The target is plastocyanin from the green alga Tetradesmus obliquus, a small copper protein that carries electrons in photosynthesis. The site considered here is made mostly of loops, with a short helical segment and parts of the neighbouring strands.

Target sequence: ANVKLGADSGALVFEPATVTIKAGDSVTWTNNAGFPHNIVFDEDAVPAGVNADALSHDDYLNAPGESYTAKFDTAGEYGYFCEPHQGAGMVGKVIVQ

The starting binder is an antibody Fv: VH: QVQLVQSGAEVKKPGASVKVSCKAFGYIFTKTLVHWVRQAPGQGLEWVGWILPAIGFTKYAQKFQGRVTMTRDTSISTAYMELSRLRSDDTAVYYCARDIPRSGKVDAEVWGQGTMVTVSS VL: DIQMTQSPSSVSASVGDRVTIACRASQDVYNSLNWYQQRPGKAPQLLIYAASSLVSGVPSRFSGSGSGTDFTLTINSLQPEDFATYYCQQLLYMPFTFGGGTKLEIK

Backbone model:
Amino acid sequence: ANVKLGADSGALVFEPATVTIKAGDSVTWTNNAGFPHNIVFDEDAVPAGVNADALSHDDYLNAPGESYTAKFDTAGEYGYFCEPHQGAGMVGKVIVQ
Amino acid sequence: QVQLVQSGAEVKKPGASVKVSCKAFGYIFTKTLVHWVRQAPGQGLEWVGWILPAIGFTKYAQKFQGRVTMTRDTSISTAYMELSRLRSDDTAVYYCARDIPRSGKVDAEVWGQGTMVTVSS
Amino acid sequence: DIQMTQSPSSVSASVGDRVTIACRASQDVYNSLNWYQQRPGKAPQLLIYAASSLVSGVPSRFSGSGSGTDFTLTINSLQPEDFATYYCQQLLYMPFTFGGGTKLEIK
């Protein structure tokens, strides 16, 4: 699955905000608009036993085309956000079935 | 205690520049955006721009593009806003503000006390 | 730029009154809207984020509602410290524009 960091319009969002994948599949986040973004998973919003810090990409993706890919092996819901843009509501979810 | 402390009031002539500082205390300076907002006397709030202190990335409202520069010094946890080619309608209180962390675990948004910049001939 | 229109521009009220303040965005901002209180001579303070989420430590007499383009701040049982100017701000599209403000005055 593919997620844009920032919409074509310039909105500070993950696009799409929610993706659904099968266990063992990956998600790739790609910087779209050139704003600095990161991907931080909330330890309280991931399935039990999942290491949120290990899934997170704390370092910023700064330029269009920079990307981060993570694999999801445990079924469940994974909540994440962009640290500098939390005030703008830049949040997302991965649903792993 | 989380706090933003700004530099003191400035009186400037038209055409000059001003540089306002905003020193952060009690939180990790590089983790959140710093916004700059101004307020002309008797008027509302106007967003000027923001800086991401970790990497120095900035965005400015279009009306200030070309006249404003936002910088920071992470070694002293301080953000700066410089406004050049000042005119009388730049007279305002200039605020820095830290963005709210959505985690909800600490005090949310914090504003500096404001810096009055007066531009007069 | 997204225009944020507040109404009324001022309201006169008494301690104990219920006051509502409206904010309209010129286009859909979903729930990306903050409400601020500014007392005379002071910096603004955030009251509500994400349209309806109350900031920790803000009295429960404050509430926010709405989404999309139409938003409301409600103050139940107005207190003396609530006489201030109130601003909305959208945070979805840069520049992050503020409403024009609503001044709440003692009757």
């Amino acid at each position: 699955a593919n997620v844009k960091l920032g919409a074509d319009s310039g909105a500070l969002v993950f696009e799409p905000a929610t993706v659904t994948i099968k266990a063992g599949d990956s998600v790739t986040w790609t910087n779209n608009a050139g704003f600095p973004h990161n991907i931080v998973f909330d330890e309280d919003a991931v399935p039990a036993g999942v290491n949120a810090d290990a899934l997170s990409h704390d370092d910023y993706l700064n330029a269009p085309g920079e990307s981060y890919t993570a694999k999801f092996d445990t079924a469940g819901e994974y909540g994440y956000f962009c640290e500098p843009h939390q005030g703008a509501g830049m949040v997302g979810k991965v649903i792993v079935q | 205690q989380v706090q933003l402390v700004q530099s003191g009031a400035e009186v400037k002539k038209p055409g000059a520049s001003v540089k306002v500082s905003c020193k952060a205390f009690g939180y990790i300076f590089t983790k959140t955006l710093v916004h700059w907002v101004r307020q002309a006397p008797g008027q509302g709030l106007e967003w000027v721009g923001w800086i991401l202190p970790a990497i120095g990335f900035t965005k400015y409202a279009q009306k200030f593009q070309g006249r404003v520069t936002m910088t920071r010094d992470t070694s002293i946890s301080t953000a700066y806003m410089e406004l050049s080619r000042l005119r009388s309608d730049d007279t305002a209180v200039y605020y820095c503000a830290r963005d709210i962390p959505r985690s909800g675990k600490v005090d949310a948004e914090v504003w500096g006390q404001g810096t009055m910049v007066t531009v007069s001939s | 730029d997204i225009q944020m229109t507040q109404s009324p521009s001022s309201v006169s009220a008494s301690v104990g009154d219920r006051v509502t303040i409206a904010c309209r965005a010129s286009q859909d901002v979903y729930n990306s809207l903050n409400w601020y209180q500014q007392r005379p001579g002071k910096a603004p303070q955030l009251l509500i984020y994400a349209a309806s989420s109350l900031v920790s430590g803000v009295p429960s007499r404050f509430s926010g509602s709405g989404s999309g383009t139409d938003f409301t701040l409600t103050i139940n049982s107005l207190q003396p410290e609530d006489f201030a100017t109130y601003y909305c701000q959208q945070l979805l599209y840069m520049p992050f524009t503020f409403g024009g403000g609503t001044k709440l005055e003692i009757k």

Binder residues carry the prefix HC (heavy chain) or LC (light chain), and residues without a prefix belong to the target. Numbering runs sequentially along each chain and follows no antibody scheme. All structures are predictions, and every verdict on binding is computed from their interfaces, not measured. Each step is compared with the parent sequence, the best design up to that point. The starting Fv has no reliably modelled position on the target.

The first step combines HC Leu33→Val, HC Phe57→Met and HC Pro101→Leu, one in each heavy-chain CDR loop. There is reason to expect that together they weaken binding. Neither variant nor parent can be placed with confidence, so no contact explains the decline. The substitutions are dropped.

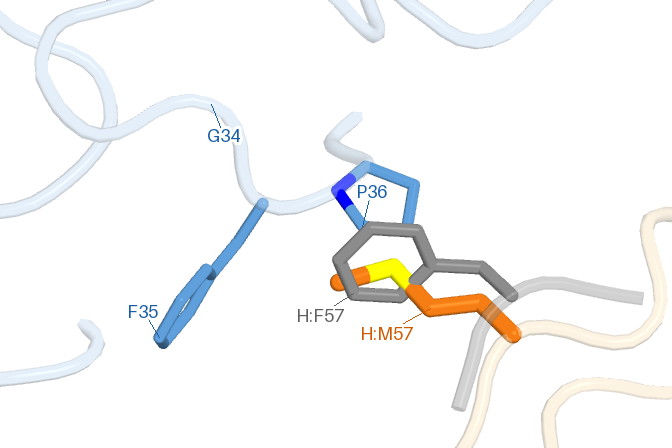
HC Phe57→Met is shown beside Gly34, Phe35 and Pro36, with the old side chain gray, the new one orange and target residues blue. The close-ups each come from a single predicted structure, whose polar contacts are dashed; the text counts only contacts that most of the models share.

Should HC Leu33→Ala and HC Phe57→Met be adopted along with LC Leu91→Ala in CDR-L3, the target is predicted to be held about as tightly as before. Trimming these hydrophobic side chains leaves the binding mode unresolved, and the parent sequence stands.

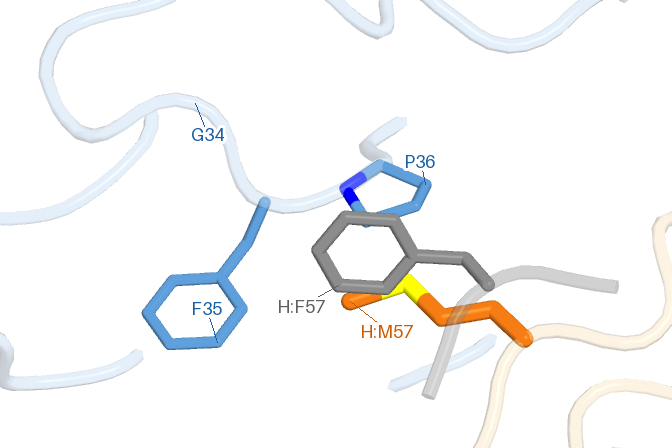
HC Phe57→Met is drawn with target Gly34, Phe35 and Pro36.

Variant LC Leu92→Met, in CDR-L3, is modelled as a binder equivalent to its parent. One nonpolar side chain replaces another of similar size, the orientation stays uncertain, and the change is not kept.

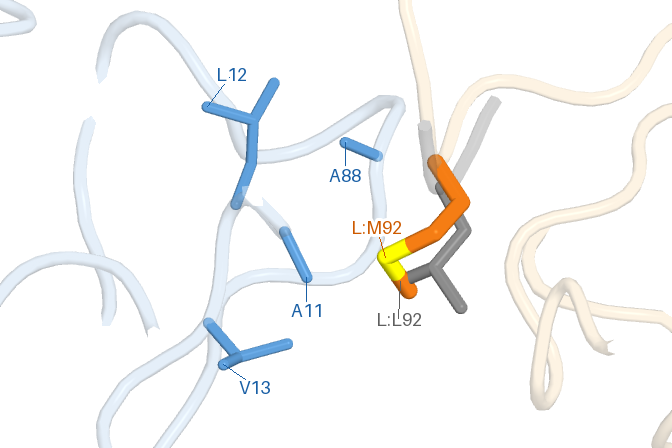
LC Leu92→Met appears with target Ala11, Leu12, Val13 and Ala88.

HC Thr30→Phe, in CDR-H1, is expected to make binding neither stronger nor weaker. The added ring does not settle the Fv on the target, and the starting sequence remains the parent.

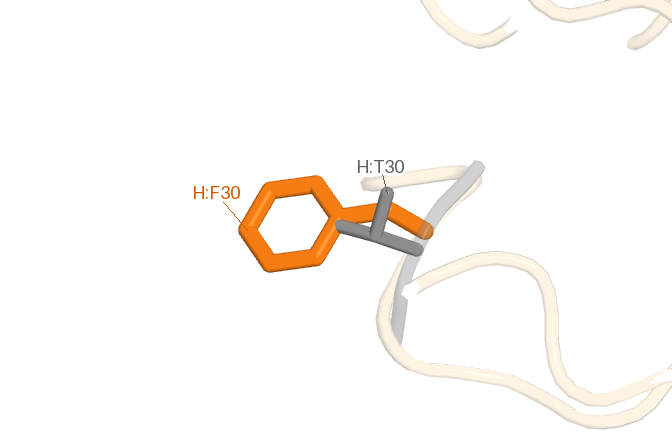
HC Thr30→Phe is shown with no target residue near enough to draw.

With HC Arg102→Gln in CDR-H3, the target is predicted to be held slightly more tightly. The complex now has a credible arrangement, in which HC Gln102 grazes Gln86. A shorter, neutral amide may be easier to accommodate than a long cation, although so light a contact explains little. This variant becomes the parent sequence.

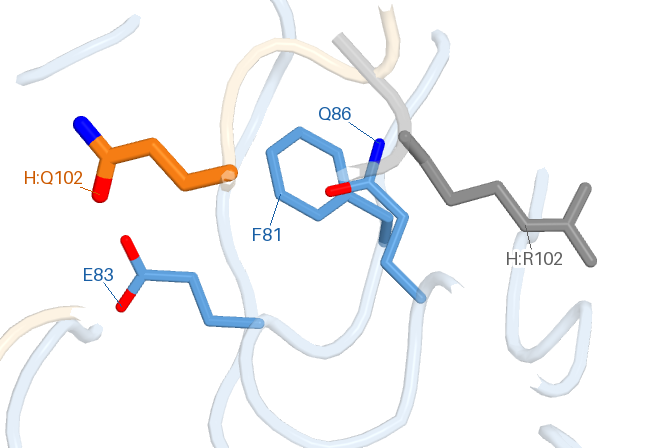
HC Arg102→Gln is shown near target Phe81, Glu83 and Gln86, with the old binder superimposed on the new pose.

Variant HC Lys31→Tyr, in CDR-H1, behaves in prediction as a compromised binder. The lysine lies just within reach of Glu83, whereas the tyrosine variant has no dependable placement. Loss of attraction to the acidic side chain is a plausible cause, and the lysine stays.

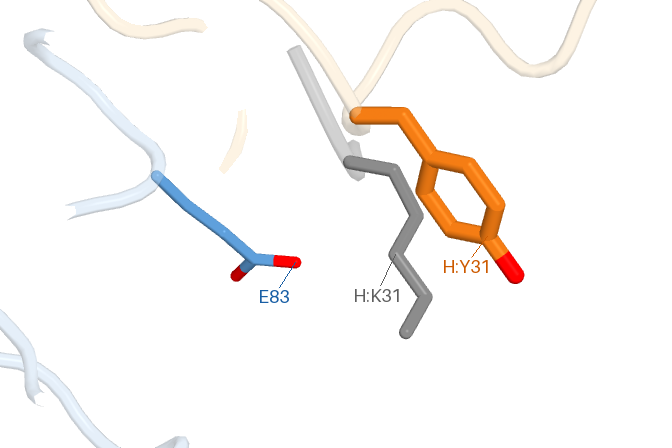
HC Lys31→Tyr is drawn with target Glu83.

The next step pairs HC Ile100→Tyr with HC Ser103→Gln in CDR-H3, and there is reason to expect little change in binding. HC Tyr100 only brushes Gly87, as the isoleucine does. HC Ser103 skims Asp42 and Gln86, while its replacement rests against Phe81 and Gln86 and hydrogen-bonds to the latter. Contacts form elsewhere with Pro36, Tyr60 and Asn62, but HC Leu52 leaves Pro84. The added contacts bring no clear advantage, and the pair is set aside.

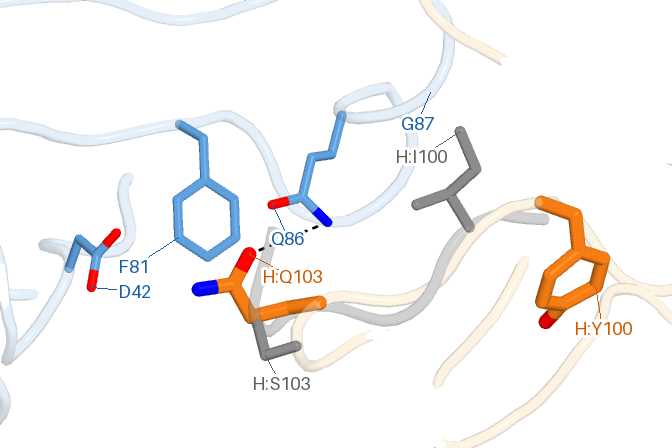
HC Ser103→Gln and HC Ile100→Tyr appear with target Asp42, Phe81, Gln86 and Gly87.

Should HC Phe57→Arg be adopted in CDR-H2, the target is expected to be held more weakly. The phenylalanine lies against Pro36, and with arginine the binding mode becomes uncertain. Aromatic rings pair well with proline, and a flexible, charged side chain is probably a poor substitute. The parent is retained.

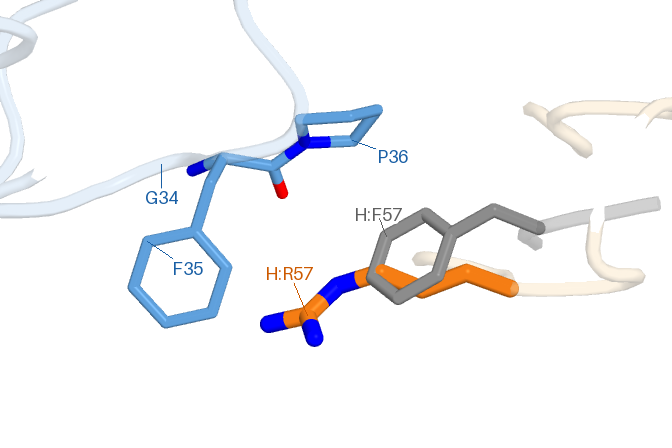
HC Phe57→Arg is shown beside target Gly34, Phe35 and Pro36.

Variant HC Ser103→Ala is modelled as a poorer binder. The serine's contacts with Asp42 and Gln86 are marginal, yet without its hydroxyl the Fv loses its well-defined position. Polarity or reach may matter here, and alanine is not carried forward.

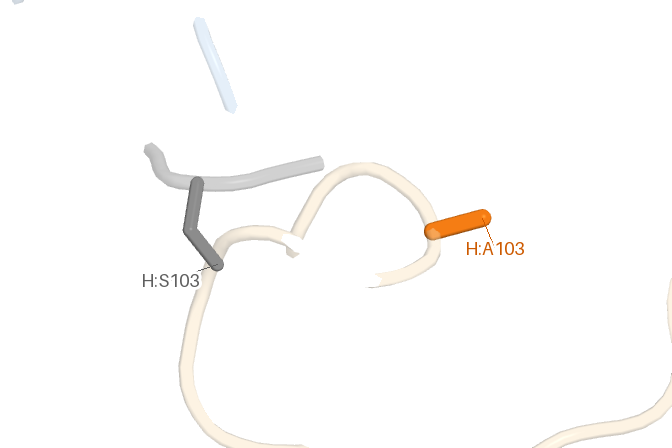
HC Ser103→Ala is shown with the old binder superimposed on the new pose and no target residue near enough to draw.

There is reason to expect that HC Ser103→Tyr makes binding stronger. Where serine only skims the surface, tyrosine nestles against Asp42, Ala45, Gly79, Phe81 and Val91. Its broad ring seems to cover a largely nonpolar patch beyond the reach of serine or alanine, and only partly reached by glutamine. The substitution joins the parent sequence.

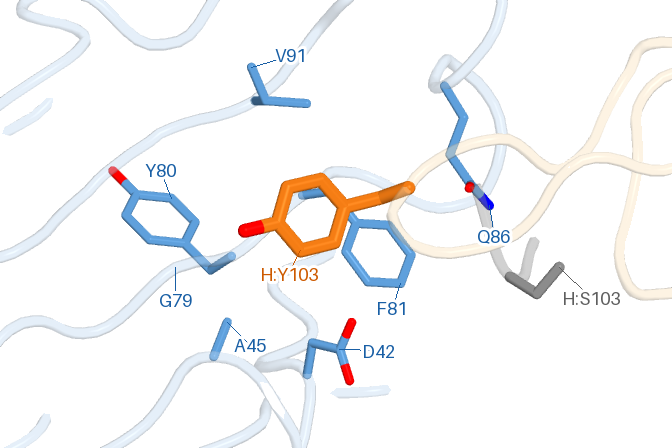
HC Ser103→Tyr is shown among target residues including Asp42, Ala45, Phe81 and Val91, with the old binder superimposed on the new pose.

Should HC Val106→Arg in CDR-H3 and LC Met94→Glu in CDR-L3 be adopted together, the target is predicted to be held far more tightly. Neither residue at HC position 106 touches the target consistently. LC Met94 packs against Phe35, whereas the glutamate makes only glancing contact with Leu12 and His85.

Elsewhere, HC Lys59 gains a hydrogen bond to the Phe35 backbone, and the main chain of LC Leu92 bonds to that of Leu12. The salt bridge from HC Lys31 to Glu83 is lost, as is the packing of HC Leu52 against Pro36 and Pro84. The benefit may therefore be indirect, arising from a reseating of the Fv, and cannot be assigned to either substitution alone. Both are kept.

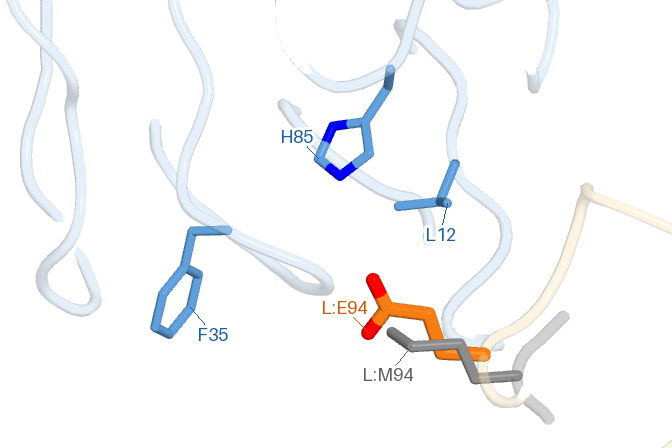
LC Met94→Glu is drawn with target Leu12, Phe35 and His85.

The variant carrying HC Trp50→Phe and HC Ala54→Trp in CDR-H2, plus LC Leu92→Val, is modelled as a severely compromised binder. HC Trp50 rests on Pro36, but the smaller phenylalanine finds no lasting partner. HC Trp54 turns a faint contact with Tyr60 into packing, and LC Val92 preserves the Ala11 contact and the backbone bond to Leu12, which it now also packs against.

The Glu83 salt bridge and Pro84 contact return, but the hydrogen bonds from HC Lys59 to Phe35 and from the HC Tyr103 backbone to Gln86 disappear. Disruption around Phe35 and Pro36 may outweigh the gains, though no single substitution can be blamed. All three are discarded.

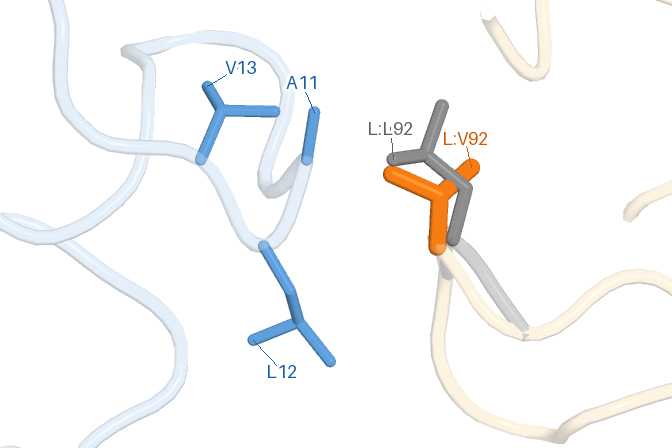
LC Leu92→Val appears with target Ala11, Leu12 and Val13.

Taken together, HC Phe57→Tyr, HC Pro101→Leu and LC Tyr30→Leu (in CDR-L1) are expected to strengthen binding. HC Tyr57 keeps an aromatic ring on Pro36, HC Leu101 grazes Gln86 just as proline does, and LC Leu30 has less contact with Val13 than the tyrosine has. HC Lys31 regains its salt bridge with Glu83, while HC Tyr103 draws away from Asp42. The restored ion pair may help, but the contacts of the substituted residues do not explain the gain. All three enter the parent sequence.

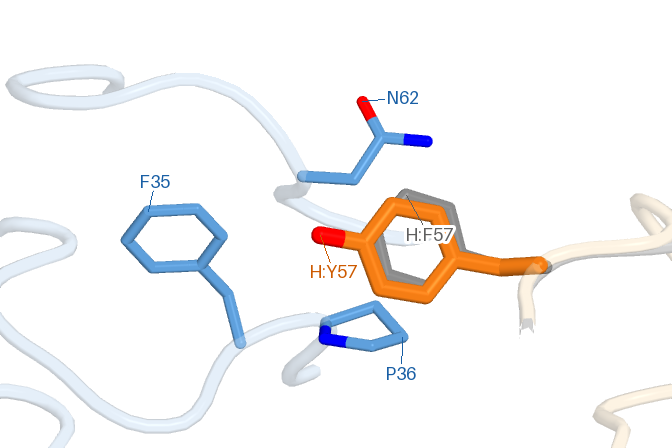
HC Phe57→Tyr is shown with target Phe35, Pro36 and Asn62.

With LC Ser32→Lys in CDR-L1, the target is predicted to be held about equally tightly. Serine hydrogen-bonds to the backbone of Ala88, and the longer lysine to that of Gly89. New contacts from HC Tyr57 and HC Tyr103 appear to be offset by losses, including the Glu83 salt bridge and the packing of LC Leu91 against Gly87. The serine stays.

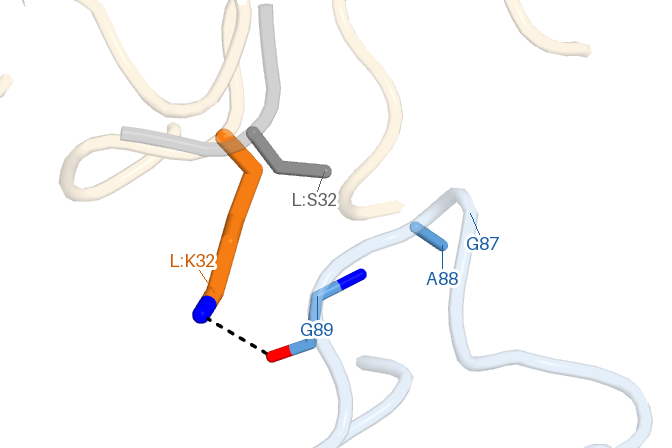
LC Ser32→Lys is drawn with target Gly87, Ala88 and Gly89.

The best design overall carries HC Phe57→Tyr, HC Pro101→Leu, HC Arg102→Gln, HC Ser103→Tyr, HC Val106→Arg, LC Tyr30→Leu and LC Met94→Glu. Its interface is modelled with confidence, and it is predicted to bind far better than the starting Fv.

Final sequence: VH: QVQLVQSGAEVKKPGASVKVSCKAFGYIFTKTLVHWVRQAPGQGLEWVGWILPAIGYTKYAQKFQGRVTMTRDTSISTAYMELSRLRSDDTAVYYCARDILQYGKRDAEVWGQGTMVTVSS VL: DIQMTQSPSSVSASVGDRVTIACRASQDVLNSLNWYQQRPGKAPQLLIYAASSLVSGVPSRFSGSGSGTDFTLTINSLQPEDFATYYCQQLLYEPFTFGGGTKLEIK

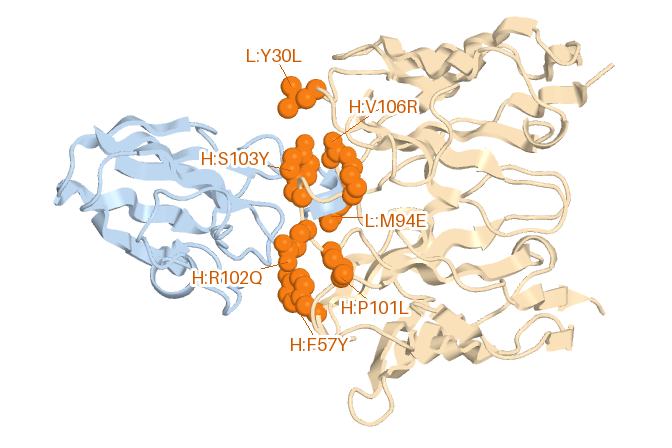
The final complex shows the target in pale blue, the binder in pale orange and the side chains that differ from the start as orange spheres.

Against this target, the predictions favor aromatic and aliphatic side chains around Pro36, supplied by HC Trp50, HC Leu52, HC Ile55 and HC Tyr57. In CDR-H3 they favor neutral HC Gln102 beside Gln86 and the large ring of HC Tyr103 on Phe81 and Val91, the two gains traced to single substitutions. HC Lys31 supplies a positive charge for Glu83, while HC Lys59, LC Ser32 and the LC Leu92 main chain hydrogen-bond to exposed target backbone. LC Leu92, LC Tyr93 and LC Phe96 provide hydrophobic cover for the loop from Ser9 to Leu12, and HC Arg106 and LC Glu94 are best kept as a pair.

The predictions disfavor tyrosine at HC 31, arginine at HC 57, alanine at HC 103, and the combination of HC Phe50, HC Trp54 and LC Val92.